Client: How does a helical minibinder hold on to a surface where lysines and arginines sit beside exposed aromatic and aliphatic side chains? That is the problem posed by the KH-like domain of the GTPase Der from Karelsulcia muelleri.

The target: LRIKTSLLNKIILPILNKNPHPSINGKLITIKYCSQIQTYNPQFIFFTNYPNNIKESYKRFIENNIREKFNFTGIPIKILFRLK

The starting binder: SDLKYIDFVLSKIDDLIELIKDPEKLAENAKNKGKSALKDAEKFPDGSDEPKDIVKKKFDKFFSKIGSPEETEDAIYNLIDDVLDLWVEIKNQ

In silico complex, binder last:
Amino acid sequence: LRIKTSLLNKIILPILNKNPHPSINGKLITIKYCSQIQTYNPQFIFFTNYPNNIKESYKRFIENNIREKFNFTGIPIKILFRLK
Amino acid sequence: SDLKYIDFVLSKIDDLIELIKDPEKLAENAKNKGKSALKDAEKFPDGSDEPKDIVKKKFDKFFSKIGSPEETEDAIYNLIDDVLDLWVEIKNQ
Repeated sequence: LRIKTSLLNKIILPILNKNPHPSINGKLITIKYCSQIQTYNPQFIFFTNYPNNIKESYKRFIENNIREKFNFTGIPIKILFRLK
Repeated sequence: SDLKYIDFVLSKIDDLIELIKDPEKLAENAKNKGKSALKDAEKFPDGSDEPKDIVKKKFDKFFSKIGSPEETEDAIYNLIDDVLDLWVEIKNQ
């Protein structure tokens, strides 16, 4: 099952905007959008201004929300970050 | 390289997302910005013929789907997804 990208962003981005990643070294870290790539196990790419500075705790927060909102409980998912 | 070409294409089409905030002008702006992005992609020095042909076909599909604000928003995200799928395919080579 591949989630429609417009739906994915409509549900996930507001959660991330309400719970933003902490600033790191004075850098404001934002997530512009996300997409699910078509792979055997669900993989999600998040486009951000600082892909190398995303804390593992925030990655897990994203992961948990995707599982909850889209019913992936018990399914391995992978989250990737790419510079935008 | 082909990967460098696809990265370039993706970087140009990601900018289309910002147009969604102006639904009254979305169709016009998506068409104009999409044509500009395709022109830039055709001029990009890297990339073999096969991925360039695929990207052209994905842009043609995108242009054919521009319409209402909802239809055009879907078309923008579908174009991004199509290019991401190509990126995954090339990366797995």

Consultant: The binder approaches it with helices 1 and 4. Every structure and outcome here is a prediction, not a measurement. Each trial is compared with the baseline, the best design up to that point.

Client: What does I80R, in helix 4, do?

Consultant: It ranks far worse. The binder's Ile80 rests against target Tyr33, and with arginine no reliable complex is predicted. A long, charged side chain probably suits neither this nonpolar contact nor its positive surroundings.

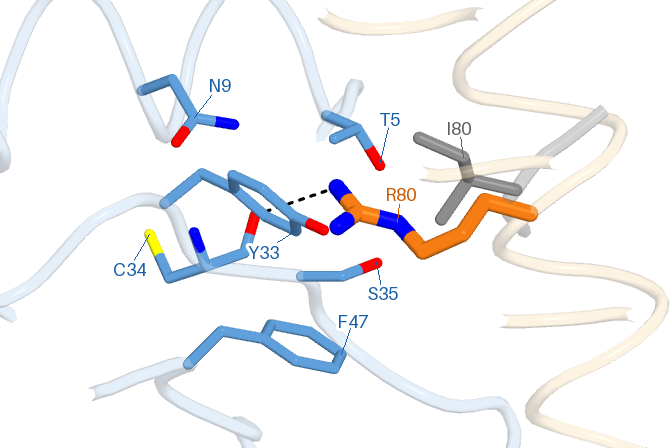
I80R, with the old side chain gray, the new one orange, and target Thr5, Asn9, Tyr33, Cys34, Ser35 and Phe47 blue. Here and below, any dashes link polar atoms that lie close in one sampled model; the description keeps to bonds found in a majority of the models.

Client: And D7E, in helix 1?

Consultant: The ranking is essentially unchanged. Either acid forms a salt bridge with target Arg82, so the extra methylene seems to matter little. The baseline keeps Asp7.

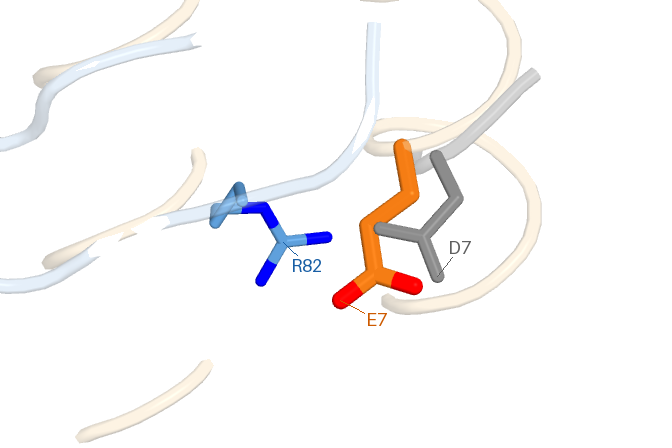
D7E beside target Arg82.

Client: What about D74Y, in helix 4?

Consultant: It ranks about level, so the binder keeps Asp74. Aspartate pairs with target Lys4 and hydrogen-bonds to target Ser6, whereas tyrosine only grazes that serine. Gains elsewhere, including binder Trp87 settling against target Ile37, may offset the loss.

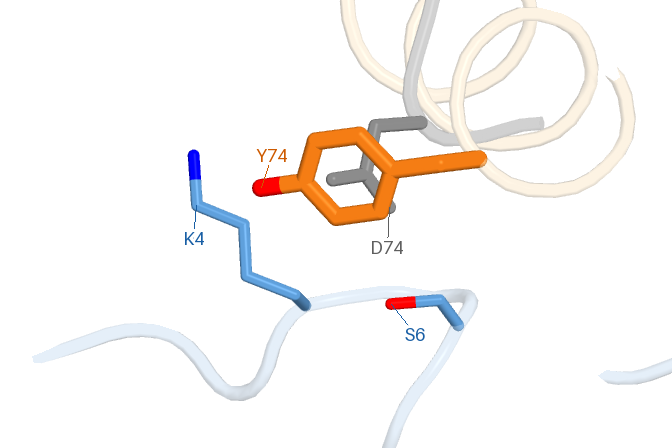
D74Y with target Lys4 and Ser6.

Client: How does I80F fare?

Consultant: It is predicted to bind worse. Isoleucine's contact with target Tyr33 gives way to an uncertain placement of the binder. Phenylalanine is nonpolar too, so its bulk or flat shape is the likelier problem.

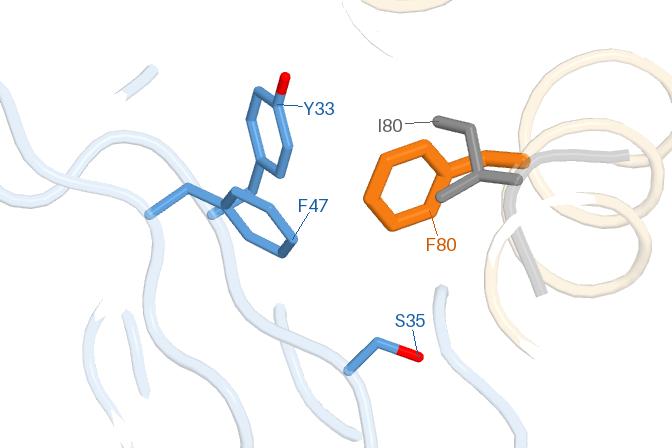
I80F with target Tyr33, Ser35 and Phe47.

Client: What happens with W87E, in helix 4?

Consultant: It ranks far better and becomes the baseline. Tryptophan only brushes target Ile45 and Arg82, while glutamate forms a salt bridge with that arginine. A complementary charge plausibly does more here than a poorly engaged ring. Elsewhere, binder Glu73 gains a salt bridge to target Lys10 and binder Tyr77 meets target Tyr33, although the binder's Leu10 and Val88 lose packing contacts.

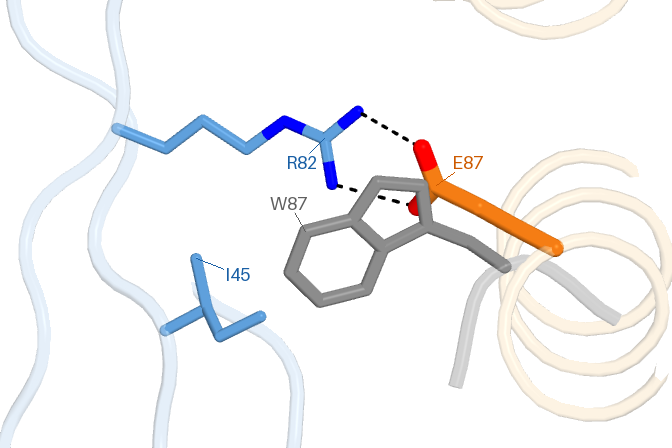
W87E with target Ile45 and Arg82.

Client: And D85P, in the same helix?

Consultant: That ranks worse. Aspartate makes a salt bridge with target Arg2, which proline hardly reaches, and the binder's bridges from Asp7 and Glu73 also disappear. Proline lacks a backbone amide hydrogen, so it may disturb the helix as well as remove a charge.

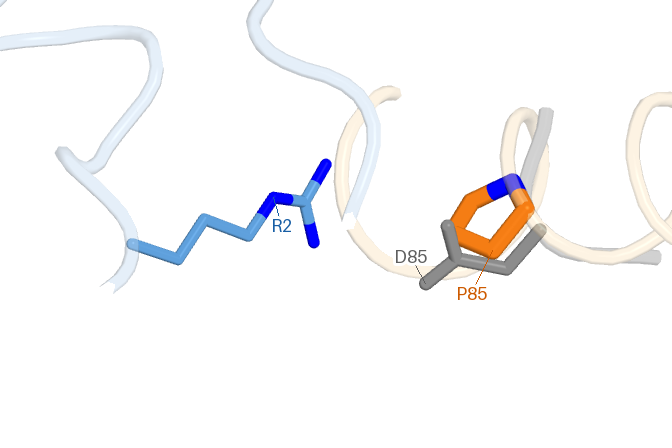
D85P beside target Arg2.

Client: What does E73A, also in helix 4, do?

Consultant: Predicted binding is worse. Glutamate pairs with target Lys10, while alanine makes no lasting contact. With no other contacts changing, the lost charge pair is the likely cause.

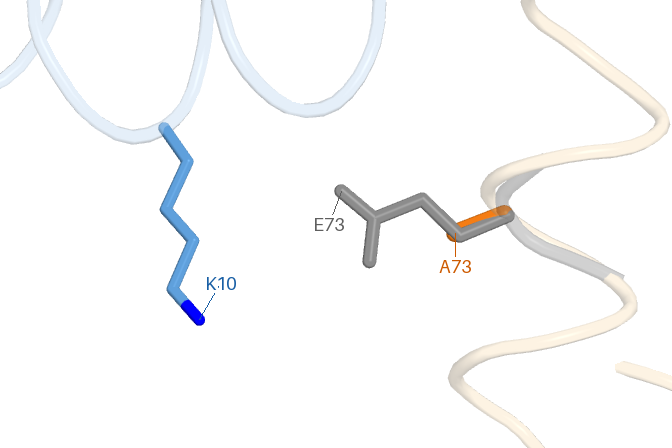
E73A beside target Lys10.

Client: How about I17F, in helix 1?

Consultant: It ranks far worse. Both side chains lie against target Tyr33, but binder Tyr77 now loses that ring and binder Asp74 loses target Lys4. The larger residue may unsettle helix 4, at a cost that a new salt bridge from binder Asp14 to target Lys32 does not cover.

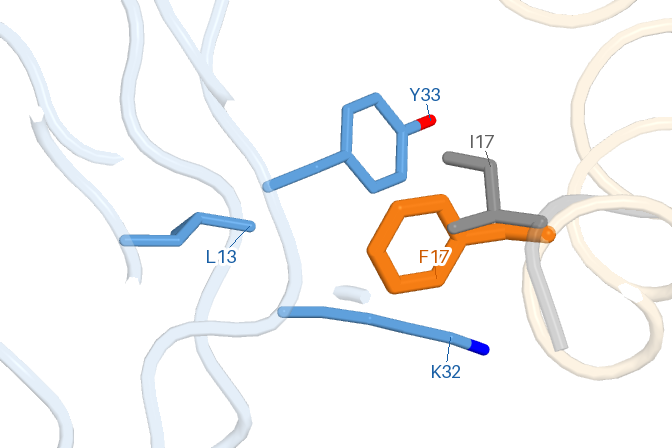
I17F with target Leu13, Lys32 and Tyr33.

Client: What comes of D81P, in helix 4?

Consultant: The design is predicted to bind far worse. Aspartate hydrogen-bonds to target Thr5 and Ser35, whereas proline merely leans on the threonine. The binder shifts, and its Asp14 loses a hydrogen bond to target Tyr33. Lost polar contacts and a strained helix could both contribute.

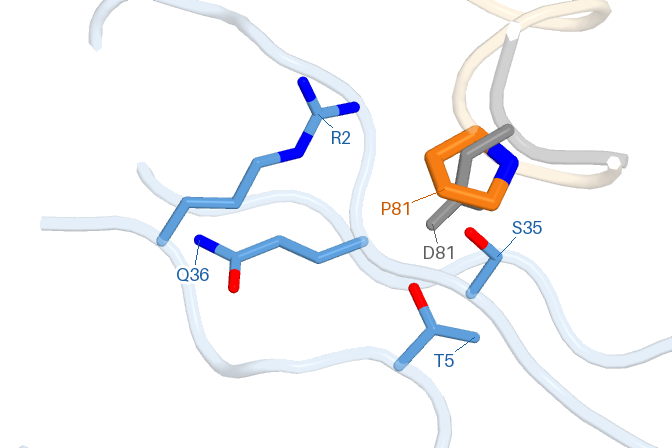
D81P with target Arg2, Thr5, Ser35 and Gln36.

Client: And L10K, in helix 1?

Consultant: It ranks far worse. Leucine only skims target Arg82 in the baseline, yet lysine leaves no dependable binding arrangement. Repulsion from the arginine is one possibility, and disturbed packing within the binder is another.

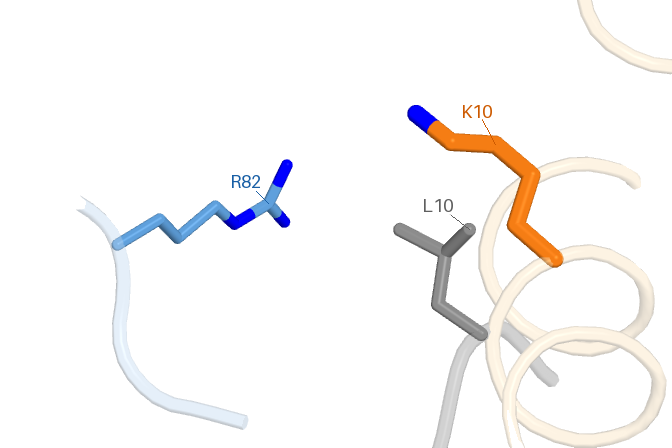
L10K beside target Arg82.

Client: What about Y5L, earlier in that helix?

Consultant: This substitution ranks worse. Neither side chain keeps contact with the target. The salt bridge from binder Glu73 to target Lys10 goes, but so does an unfavorable approach of binder Lys91 to target Arg82. The contacts do not clearly explain the result.

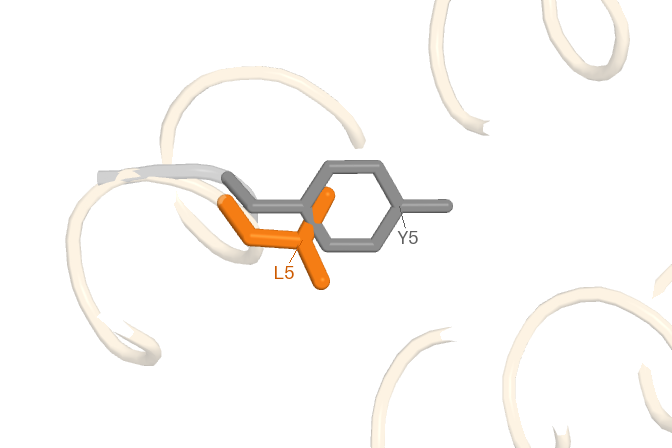
Y5L, with no target residue near enough to draw.

Client: How does I80L compare?

Consultant: It is predicted to bind better and joins W87E in the baseline. Leucine keeps the contact with target Tyr33, and the binder's Asp14 and Glu18 gain salt bridges to target Lys32, although its Asp14 and Tyr77 give up some packing. Given the arginine and phenylalanine results, this position seems to prefer a medium aliphatic side chain. Leucine branches farther from the backbone than isoleucine and generally suits helices better, which may improve the fit.

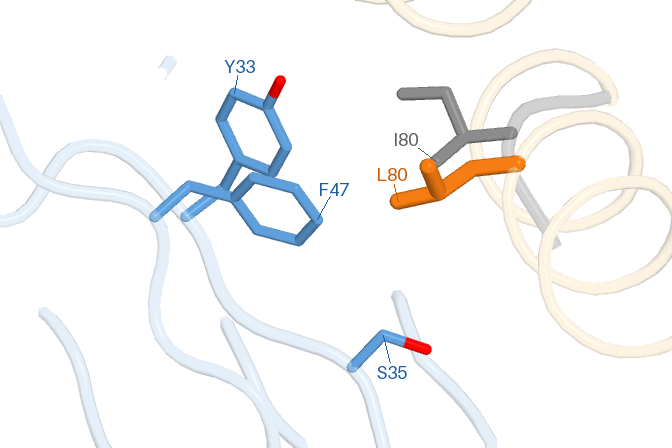
I80L with target Tyr33, Ser35 and Phe47.

Client: What does E18D, in helix 1, do?

Consultant: It ranks better and is carried forward. Glutamate both lies along target Lys32 and pairs with its charge, while aspartate keeps only the salt bridge. A shorter side chain may lose less freedom on binding, but the contacts alone do not explain the gain.

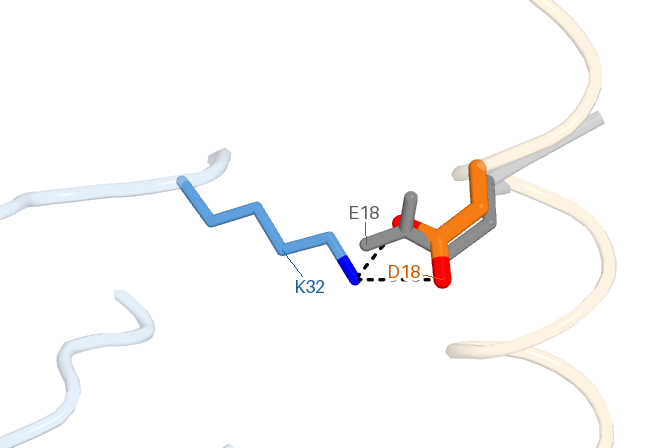
E18D beside target Lys32.

Client: And L84Y, in helix 4?

Consultant: Predicted binding is far worse. Leucine sits against target Ile37 and Phe47. Tyrosine keeps those partners and also reaches target Ile45 and Arg82, while binder Lys91 moves close to that arginine. Crowding, a poorly accommodated hydroxyl or charge repulsion may outweigh the wider contact.

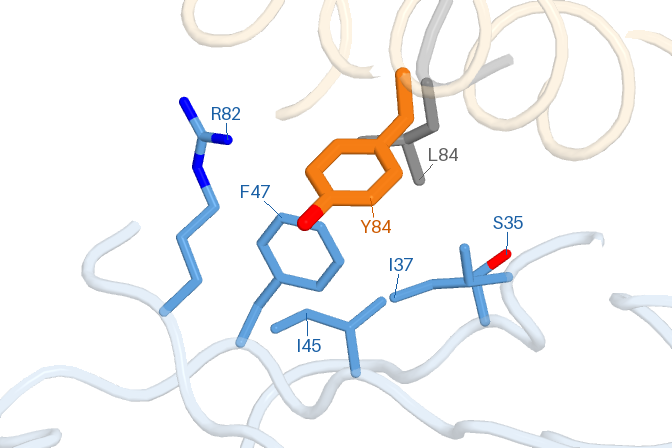
L84Y with target Ser35, Ile37, Ile45, Phe47 and Arg82.

Client: What happens with E87Q?

Consultant: It ranks worse. The salt bridge to target Arg82 becomes a neutral hydrogen bond. Glutamine is almost the same size as glutamate, which suggests that the charge itself matters here.

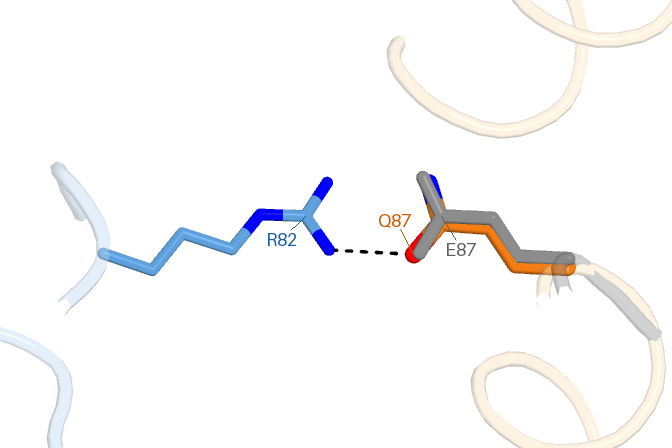
E87Q beside target Arg82.

Client: How about D74F?

Consultant: It is predicted to bind worse. Phenylalanine lies against target Lys4 and Ser6 but cannot replace aspartate's salt bridge and hydrogen bond, and binder Leu84 loses target Ile37. Tyrosine also gives up those polar contacts yet ranks level on an earlier baseline, so the cost may depend on what the rest of the interface gains or loses.

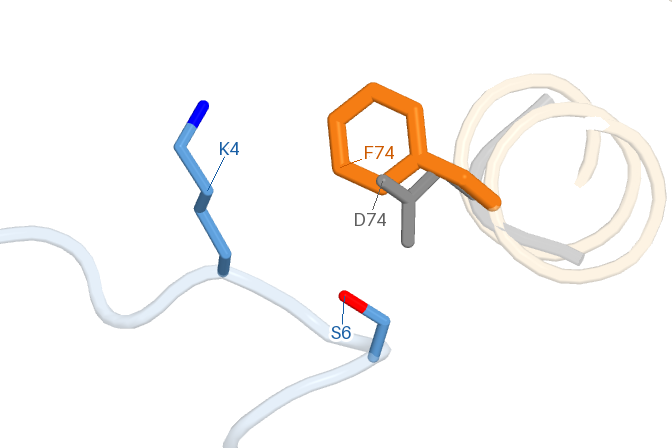
D74F with target Lys4 and Ser6.

Client: Which design ranks best overall?

Consultant: The one carrying E18D/I80L/W87E. It ranks far better than the start, and its interface is predicted with confidence.

Its sequence: SDLKYIDFVLSKIDDLIDLIKDPEKLAENAKNKGKSALKDAEKFPDGSDEPKDIVKKKFDKFFSKIGSPEETEDAIYNLLDDVLDLEVEIKNQ

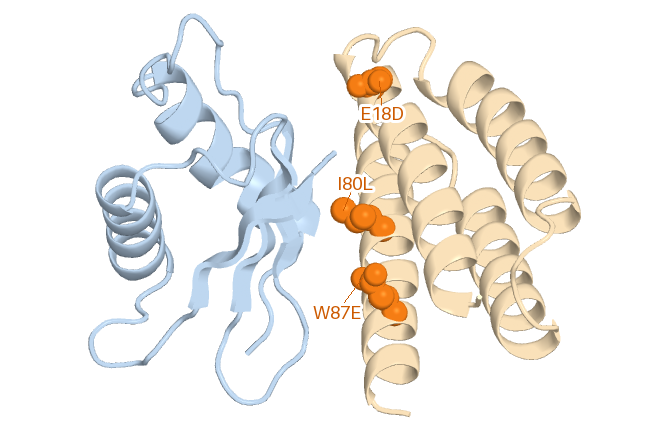
The whole complex, with the target pale blue, the binder pale orange and the E18D/I80L/W87E side chains as orange spheres.

Client: So what does this target want from a binder?

Consultant: The predictions favor medium aliphatic side chains surrounded by acids. Binder Ile17 and Leu80 cover target Tyr33, and binder Leu84 covers target Ile37 and Phe47. Nearby, binder Tyr77 rests on target Thr5, Ser6 and Asn9.

Among the acids, binder Asp7 and Glu87 pair with target Arg82, binder Asp14 and Asp18 with target Lys32, and binder Asp85 with target Arg2. Binder Asp74 meets target Lys4, though that position seems less strict, and binder Asp81 hydrogen-bonds to target Thr5 and Ser35.

On the binder, the predictions disfavor aromatic rings at positions 17, 80 and 84, positive charges at 10 and 80, proline at 81 and 85, and removal of the acid at 73 or 87.